# Side-Chain Swaps in a Nanobody Facing a Lipoyl-Binding Domain

The target is the lipoyl-binding domain of the succinyltransferase component of the 2-oxoglutarate dehydrogenase complex, from *Rickettsia felis*. In the living enzyme, this small domain carries a lipoyl group on a lysine and shuttles reaction intermediates between active sites. The binder is a nanobody, a single antibody domain with three variable loops (CDR1 to CDR3) on a framework.

Every structure and every binding effect below comes from computational prediction; nothing was measured in the laboratory.

Target sequence: SVKIIVPSLGESVTEATIAKWYKKEGDPVKTDELLLEIETEKVTLEVNAPCDGTIGKISKTDGANVAVGEEIGEIN

Starting design: QVQLQESGGGLVQAGGSLRLSCVASGRTLEDDVWVWFRQAPGKERKFVAAIDYQVKFYAESVKGRFTISRDNAKNTVHLQMNSLKPEDTAVYYCHSMDIETEEDYWGKGTQVTVSS

Backbone model:
Amino acid sequence: SVKIIVPSLGESVTEATIAKWYKKEGDPVKTDELLLEIETEKVTLEVNAPCDGTIGKISKTDGANVAVGEEIGEIN
Amino acid sequence: QVQLQESGGGLVQAGGSLRLSCVASGRTLEDDVWVWFRQAPGKERKFVAAIDYQVKFYAESVKGRFTISRDNAKNTVHLQMNSLKPEDTAVYYCHSMDIETEEDYWGKGTQVTVSS
Repeated sequence: SVKIIVPSLGESVTEATIAKWYKKEGDPVKTDELLLEIETEKVTLEVNAPCDGTIGKISKTDGANVAVGEEIGEIN
Repeated sequence: QVQLQESGGGLVQAGGSLRLSCVASGRTLEDDVWVWFRQAPGKERKFVAAIDYQVKFYAESVKGRFTISRDNAKNTVHLQMNSLKPEDTAVYYCHSMDIETEEDYWGKGTQVTVSS
């Protein structure tokens, strides 16, 4: 499986919020398909699928606070 | 020692394209998270795009215009920048971070200037 990890977001940004998942556990996905948006005070990010597959465990759902380096979901 | 070196910056007219490269030396960083940041004069350094394995992250301001990719054989990350706008003018910095050890590395930056 491929894990989705929150990347470095900036010098003063250590946390972010899951703005919206566009997929649910078990949904099929294709390479480069939009999966979710992550939001900080300074930037909104889109997260795109790395490969064809199926959404696995979603560790953090809409509204959850997440840290840089934290796993938020996976693709099987 | 690990060093990151950016290249590919320059002066381009609005609507144009540039391709930035960031080459790592010293060791292979294929397991690291690679990030492009940019800093306009007088502004904070801002997130542009990241790649972790093949998972790609894009700031909303660049979605659809910029594409991040990596070439593990050359220990290189690229940022293809299309449909450039004057507000994309900035110094672009390459950054890599090992999630497990929290070691991180920064390049010295490459200037991108987009004229109207």

Residues are numbered sequentially along each chain as shown, not by an antibody scheme.

## How the starting design sits

The modelled nanobody lies along two target strands, V2 to I5 and T44 to N48, and the loops beside them. In CDR2, the binder's F57 rests on the target's I4, P7 and V47, while Q54 and V55 touch P50. Binder K56 forms a salt bridge with D32, and the backbones of K56, Y58 and E60 hydrogen-bond to the backbones of N48, E46 and T44. V33 (CDR1) and A50 (CDR2) meet P7. In CDR3, M97 touches V68 and I99 reaches I5 and G69. The framework joins in: F37 and F47 cover the loop around L9, E44 pairs with K42, R45 with E11, and K63 with E46.

## V55→Q and Y58→R

What happens when two CDR2 residues become more polar? V55 rests against the target's P50, and Y58 holds E46 through a backbone hydrogen bond.

Computed binding goes down sharply, and the starting design remains the best design so far. The model finds no convincing bound arrangement, so there are no new contacts to read. Polar Q55 may be a poor partner for greasy P50, but the swaps come together and their shares stay unknown.

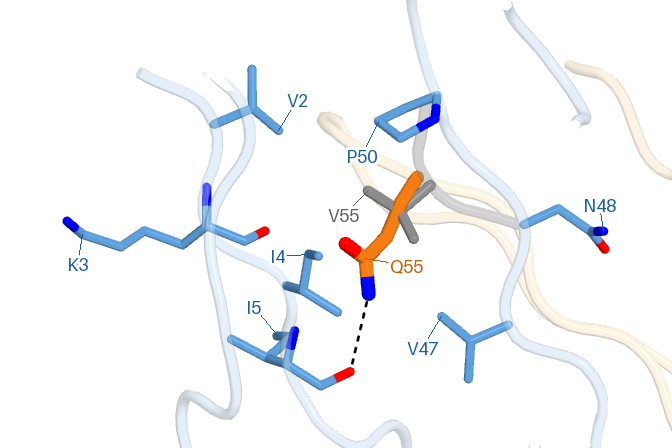
V55→Q in close-up, with the old side chain gray, the new one orange and the target's V2, K3, I4, I5, V47, N48 and P50 in blue. Only one of the repeated predictions is pictured each time, with dashes for its possible hydrogen bonds; only those that persist from model to model count as bonds in the text.

## M97→W

Can a large aromatic ring replace the flexible methionine in CDR3? M97 touches only V68 in a target loop.

This swap is predicted to stabilize the complex by a large margin, and W97 is carried forward. The new side chain reaches P7, S8, V68 and G69. Y58 also gains contact with N48, while F37 lets go of S8. The likely reason is size: tryptophan offers a broader nonpolar surface to these loops than methionine does.

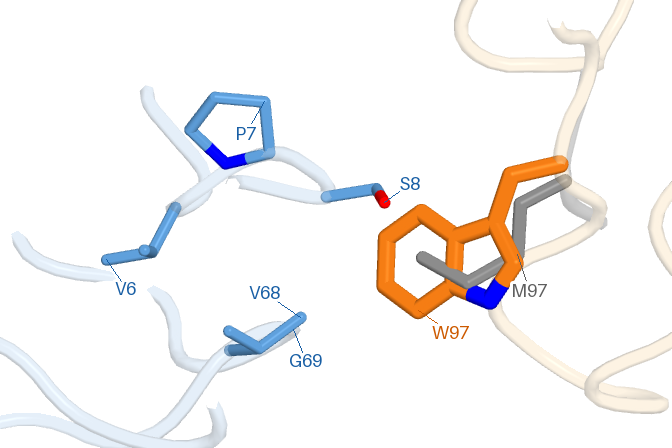
Close-up of M97→W beside the target's V6, P7, S8, V68 and G69.

## V55→L and K56→Y

What if V55 grows slightly while its neighbor gives up its charge? V55 touches P50; K56 pairs with D32 and shares a backbone hydrogen bond with N48.

The candidate ranks far worse than the best design so far and is set aside. Again no trustworthy pose emerges. Losing the positive charge opposite D32 could well hurt, though this pair cannot show how much L55 contributes.

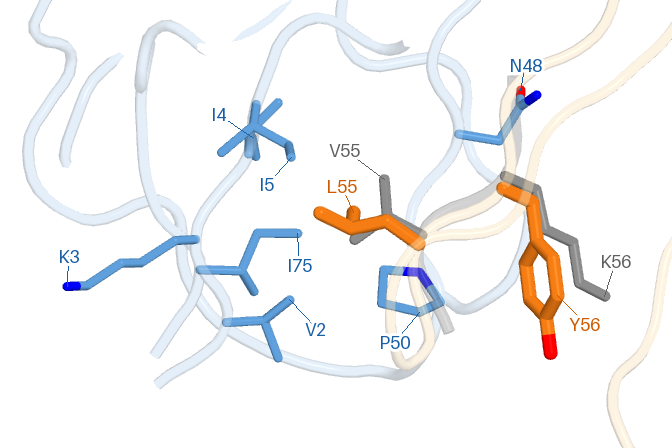
Close-up of V55→L and K56→Y with the target's V2, K3, I4, I5, N48, P50 and I75.

## V33→L and Q54→V

Do greasier side chains help at the edges of the contact with two prolines? V33 in CDR1 rests on P7, and Q54 in CDR2 touches P50.

The pair is computed to be strongly unfavorable, so neither swap is kept. The model cannot place this candidate with any assurance. One suspicion is that position 54 prefers a polar side chain even beside a proline, but L33 changes at the same time and may share the blame.

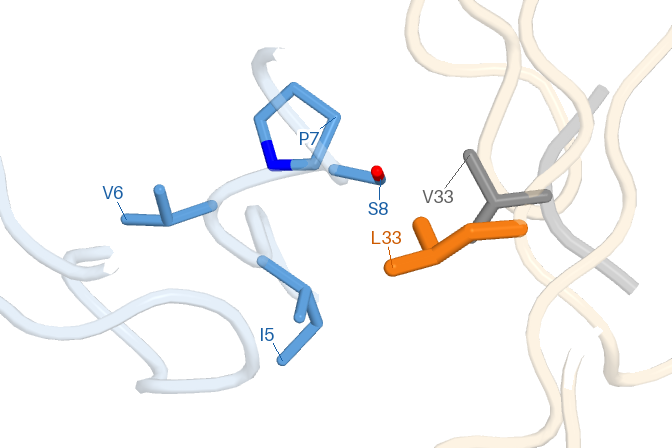
Close-up of V33→L with the target's I5, V6, P7 and S8.

## V33→I and D52→H

How does a different branched side chain fare at position 33, alongside a swap of an acid for histidine? V33 touches P7, while D52 in CDR2 only grazes the target's I5.

The modelled interaction gets stronger, and both swaps join the best design so far. I33 keeps its contact with P7, and H52 now sits firmly against I5. W97 gives up P7 and S8 but stays with the neighboring loop. Replacing a negative charge with a histidine ring probably suits greasy I5 better, though the gain belongs to the pair.

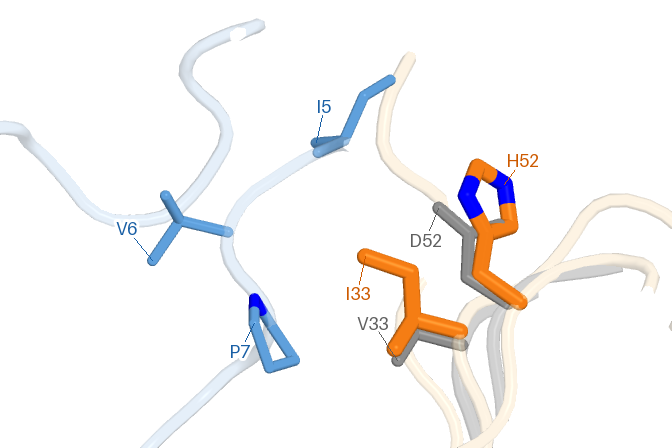
Close-up of V33→I and D52→H near the target's I5, V6 and P7.

## K56→Y

Is the charge on K56 needed, or will an aromatic ring do? This swap is tested alone. K56 bridges to D32 and hydrogen-bonds to N48 through its backbone.

The change is predicted to destabilize the complex severely, and K56 stays. Y56 keeps the backbone bond and gains contact with P50, but the salt bridge is gone. V55 loses P50, Y58 loses N48, and the binder's E60 now lies near the like-charged E37 and E46 of the target. The missing partner for D32 is the simplest explanation.

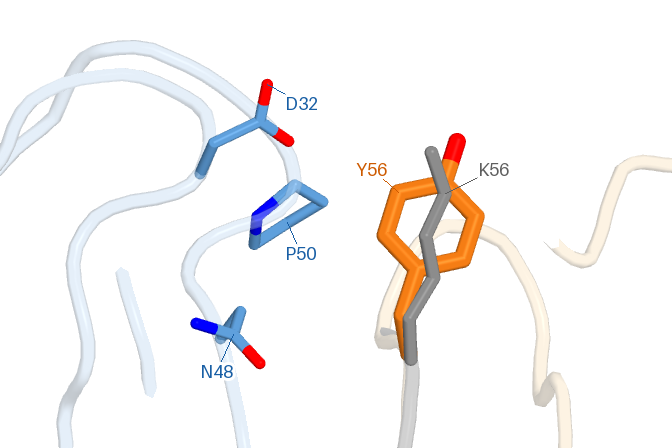
Close-up of K56→Y with the target's D32, N48 and P50.

## V35→S and K56→M

Would a long, flexible but uncharged side chain serve better at position 56? K56 has the same salt bridge and backbone bond as before, and V35 in CDR1 merely brushes S8.

Computed binding drops steeply, and the best design so far is unchanged. M56 still lies against D32 and N48 and keeps the backbone bond, V55 picks up I4, and S35 has no lasting contact. Methionine can touch D32 but cannot balance its charge, which fits the result with Y56. S35 may add to the loss.

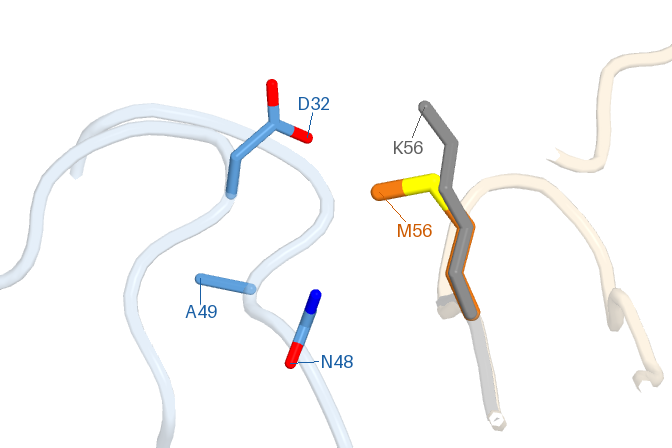
Close-up of K56→M with the target's D32, N48 and A49.

## F57→M

Does the center of CDR2 need a ring, or just a nonpolar side chain? F57 rests on P7 and V47 in the best design so far.

This candidate ranks worse, and F57 is retained. M57 reaches the same P7 and V47, while Y58 loses its touch on N48. Because the direct contacts look alike, they explain little; a rigid aromatic ring may simply suit this nonpolar patch better than a flexible chain.

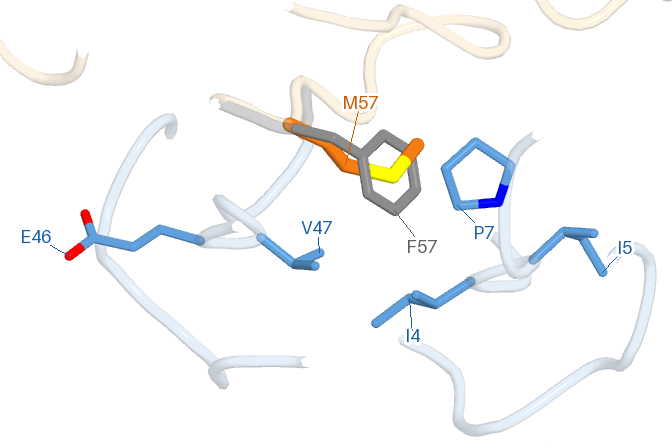
Close-up of F57→M with the target's I4, I5, P7, E46 and V47.

## A59→S and H95→F

What do small changes at the margin do? A59 in CDR2 skims V43, T44 and L45, and H95 in CDR3 skims S8.

Computed binding stays about level, so the best design so far is kept. S59 skims the same residues, and F95 settles more fully against S8. That extra contact brings no visible gain, perhaps because a nonpolar ring earns little from a polar serine.

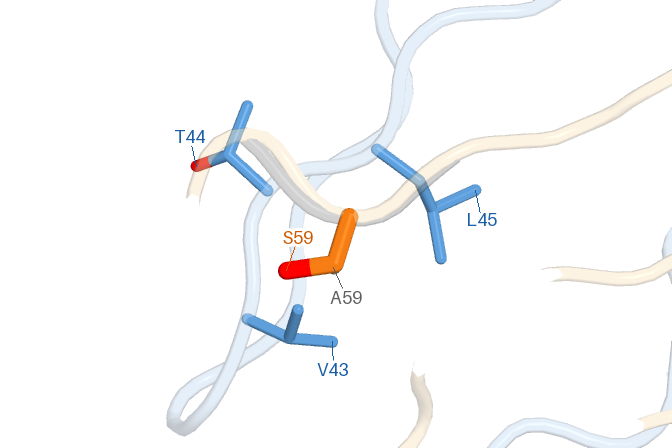
Close-up of A59→S with the target's V43, T44 and L45.

## Y58→F and A59→D

Does Y58 need its hydroxyl group, and can its neighbor take a negative charge? Y58 hydrogen-bonds to E46 through its backbone and touches N48; A59 skims V43, T44 and L45.

The ranking is essentially unchanged, and neither swap is carried forward. F58 keeps the backbone bond but loses N48, and D59 still only skims its neighbors. The hydroxyl seems dispensable, as the bond to E46 does not come from the side chain.

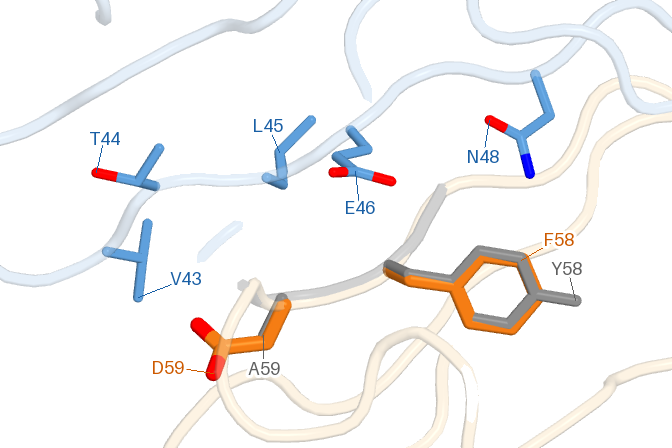
Close-up of Y58→F and A59→D with the target's V43, T44, L45, E46 and N48.

## A50→Y and A59→L

Is there room for bigger side chains where two alanines sit? A50 touches P7, and A59 skims V43, T44 and L45.

The pair is predicted to destabilize the complex strongly, and both alanines remain. No reliable pose comes out of the model. Crowding is a reasonable guess, since both new side chains are much bulkier than alanine, but which one does the harm is unclear.

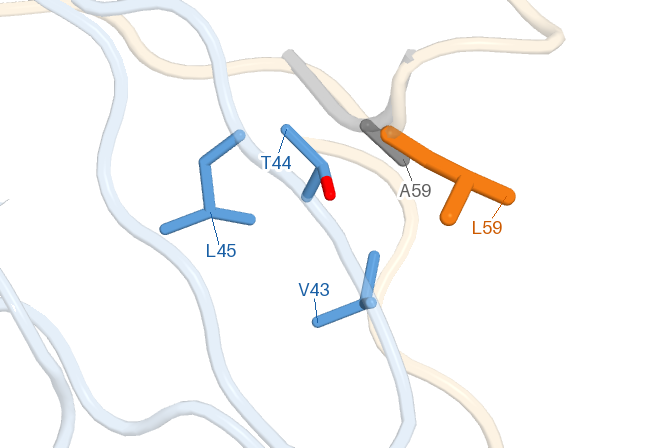
A59→L laid onto the earlier design's pose, with the target's V43, T44 and L45.

## V55→G and F57→K

What if one CDR2 residue loses its side chain and another gains a charge? V55 touches P50, and F57 covers P7 and V47.

The modelled interaction gets much weaker, and the best design so far stands. The bound arrangement cannot be predicted with confidence. A charged lysine is an unlikely match for nonpolar P7 and V47, and glycine has no side chain to offer P50; the two effects cannot be separated.

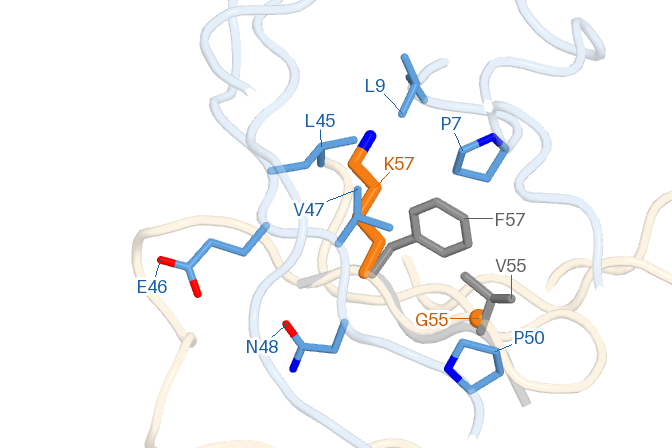
F57→K and V55→G laid onto the earlier design's pose, with the target's P7, L9, L45, E46, V47, N48 and P50.

## Q54→V and Y58→F

How does valine at position 54 behave beside F58? Q54 touches P50, while Y58 has its backbone bond to E46 and its contact with N48.

The candidate ranks far worse and is dropped. V54 touches both V2 and P50, and F58 keeps the backbone bond but not N48. Nearby, V55 shifts from P50 to I4, and K56 loses its salt bridge with D32. Since F58 is tolerated alongside D59, suspicion falls on V54, perhaps because it is no longer polar.

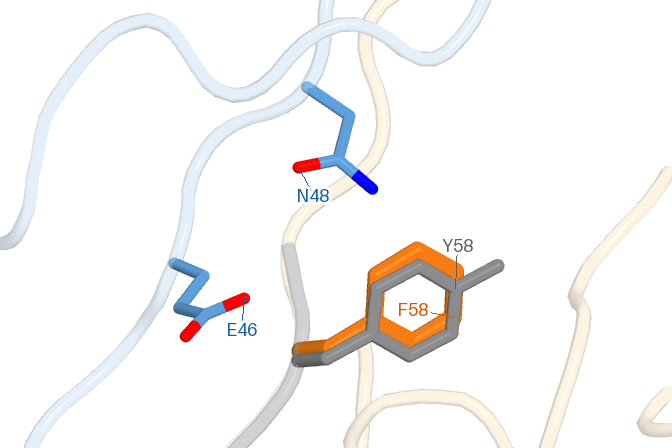
Close-up of Y58→F with the target's E46 and N48.

## Y58→E

Can position 58 hold an acid right next to the target's E46? Y58 touches N48 and bonds to E46 through its backbone.

No real change in binding is computed, and Y58 stays. E58 keeps the backbone bond, loses N48 and places like charge near E46, while F47 loses P7. Repulsion would be expected to cost something, so the contacts do not explain why the ranking holds.

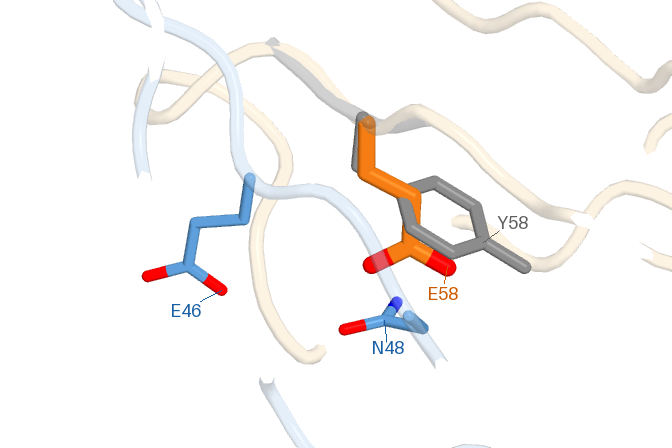
Close-up of Y58→E with the target's E46 and N48.

## Y58→W

And a larger ring at the same position? The starting contacts are again the backbone bond to E46 and the touch on N48.

This swap is computed to be highly unfavorable, and Y58 is kept. W58 retains the backbone bond and loses N48, just as the tolerated F58 and E58 do, so the listed contacts cannot account for the drop. Tryptophan's extra bulk is a plausible cause.

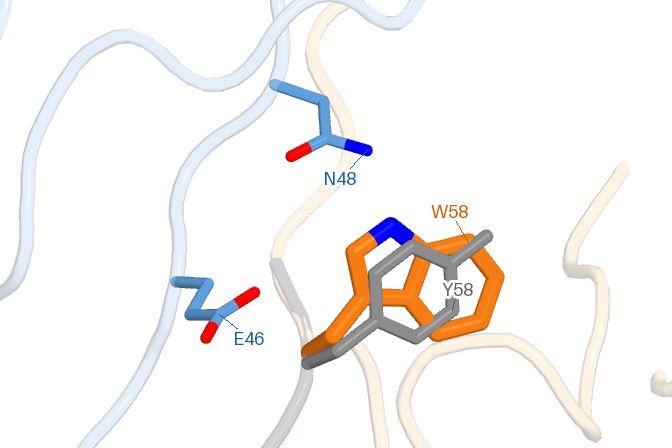
Close-up of Y58→W with the target's E46 and N48.

## Q54→N and D104→Q

What does a shorter amide do at position 54, paired with the loss of an acid in CDR3? Q54 touches P50; D104 has no steady contact with the target.

The pair ranks better, and both swaps are carried forward. N54 still touches P50, and Q104 remains clear of the target. The contacts therefore do not explain the gain, nor show which swap provides it. N54 does at least keep this position polar.

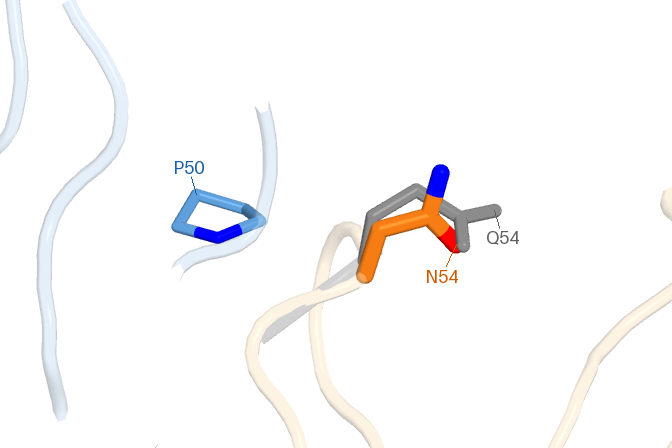
Close-up of Q54→N with the target's P50.

## The overall best design

The overall best design carries M97→W, V33→I, D52→H, Q54→N and D104→Q, and it is predicted to bind far better than the starting design. Its modelled interface is confident.

Final design: QVQLQESGGGLVQAGGSLRLSCVASGRTLEDDIWVWFRQAPGKERKFVAAIHYNVKFYAESVKGRFTISRDNAKNTVHLQMNSLKPEDTAVYYCHSWDIETEEQYWGKGTQVTVSS

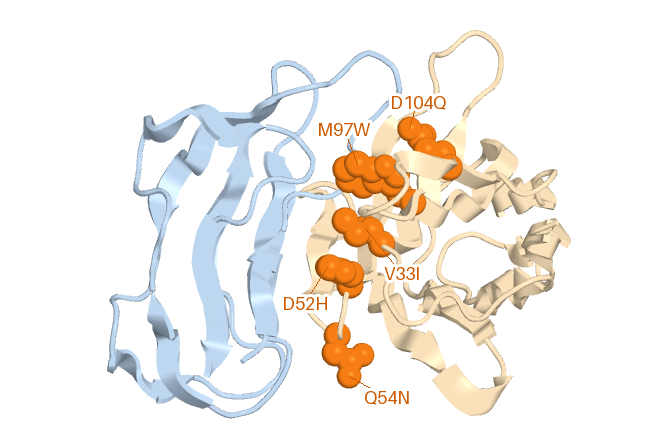
The whole final complex, with the target pale blue, the binder pale orange and the side chains that differ from the start shown as orange spheres.

## What this target wants from a binder

The predictions favor a nonpolar core with charged partners around it. At position 97, a large aromatic side chain is the clearest gain, meeting the target's V68 and G69. At 57, the predictions favor phenylalanine over P7 and V47: methionine ranks worse, and lysine fails in a pair.

Position 56 calls for a positive charge facing D32. Tyrosine fails there on its own, and methionine fails alongside another swap, even though both keep the backbone bond to N48.

Position 58 accepts phenylalanine or glutamate with little change, but tryptophan is best avoided. Position 54 seems to prefer a polar amide beside P50, since both pairs containing valine rank far worse. Keeping valine at 55 is the cautious choice: glutamine, leucine and glycine all appear in failed pairs, though never alone.

Isoleucine at 33 and histidine at 52 are favored together, against P7 and I5. Small changes at 59 matter little, while bulk at 50 or 59 is a risk not yet pinned to either position. The framework contacts, E44 with K42, K63 with E46, and F37 and F47 around L9, are never swapped here, so their value remains untested.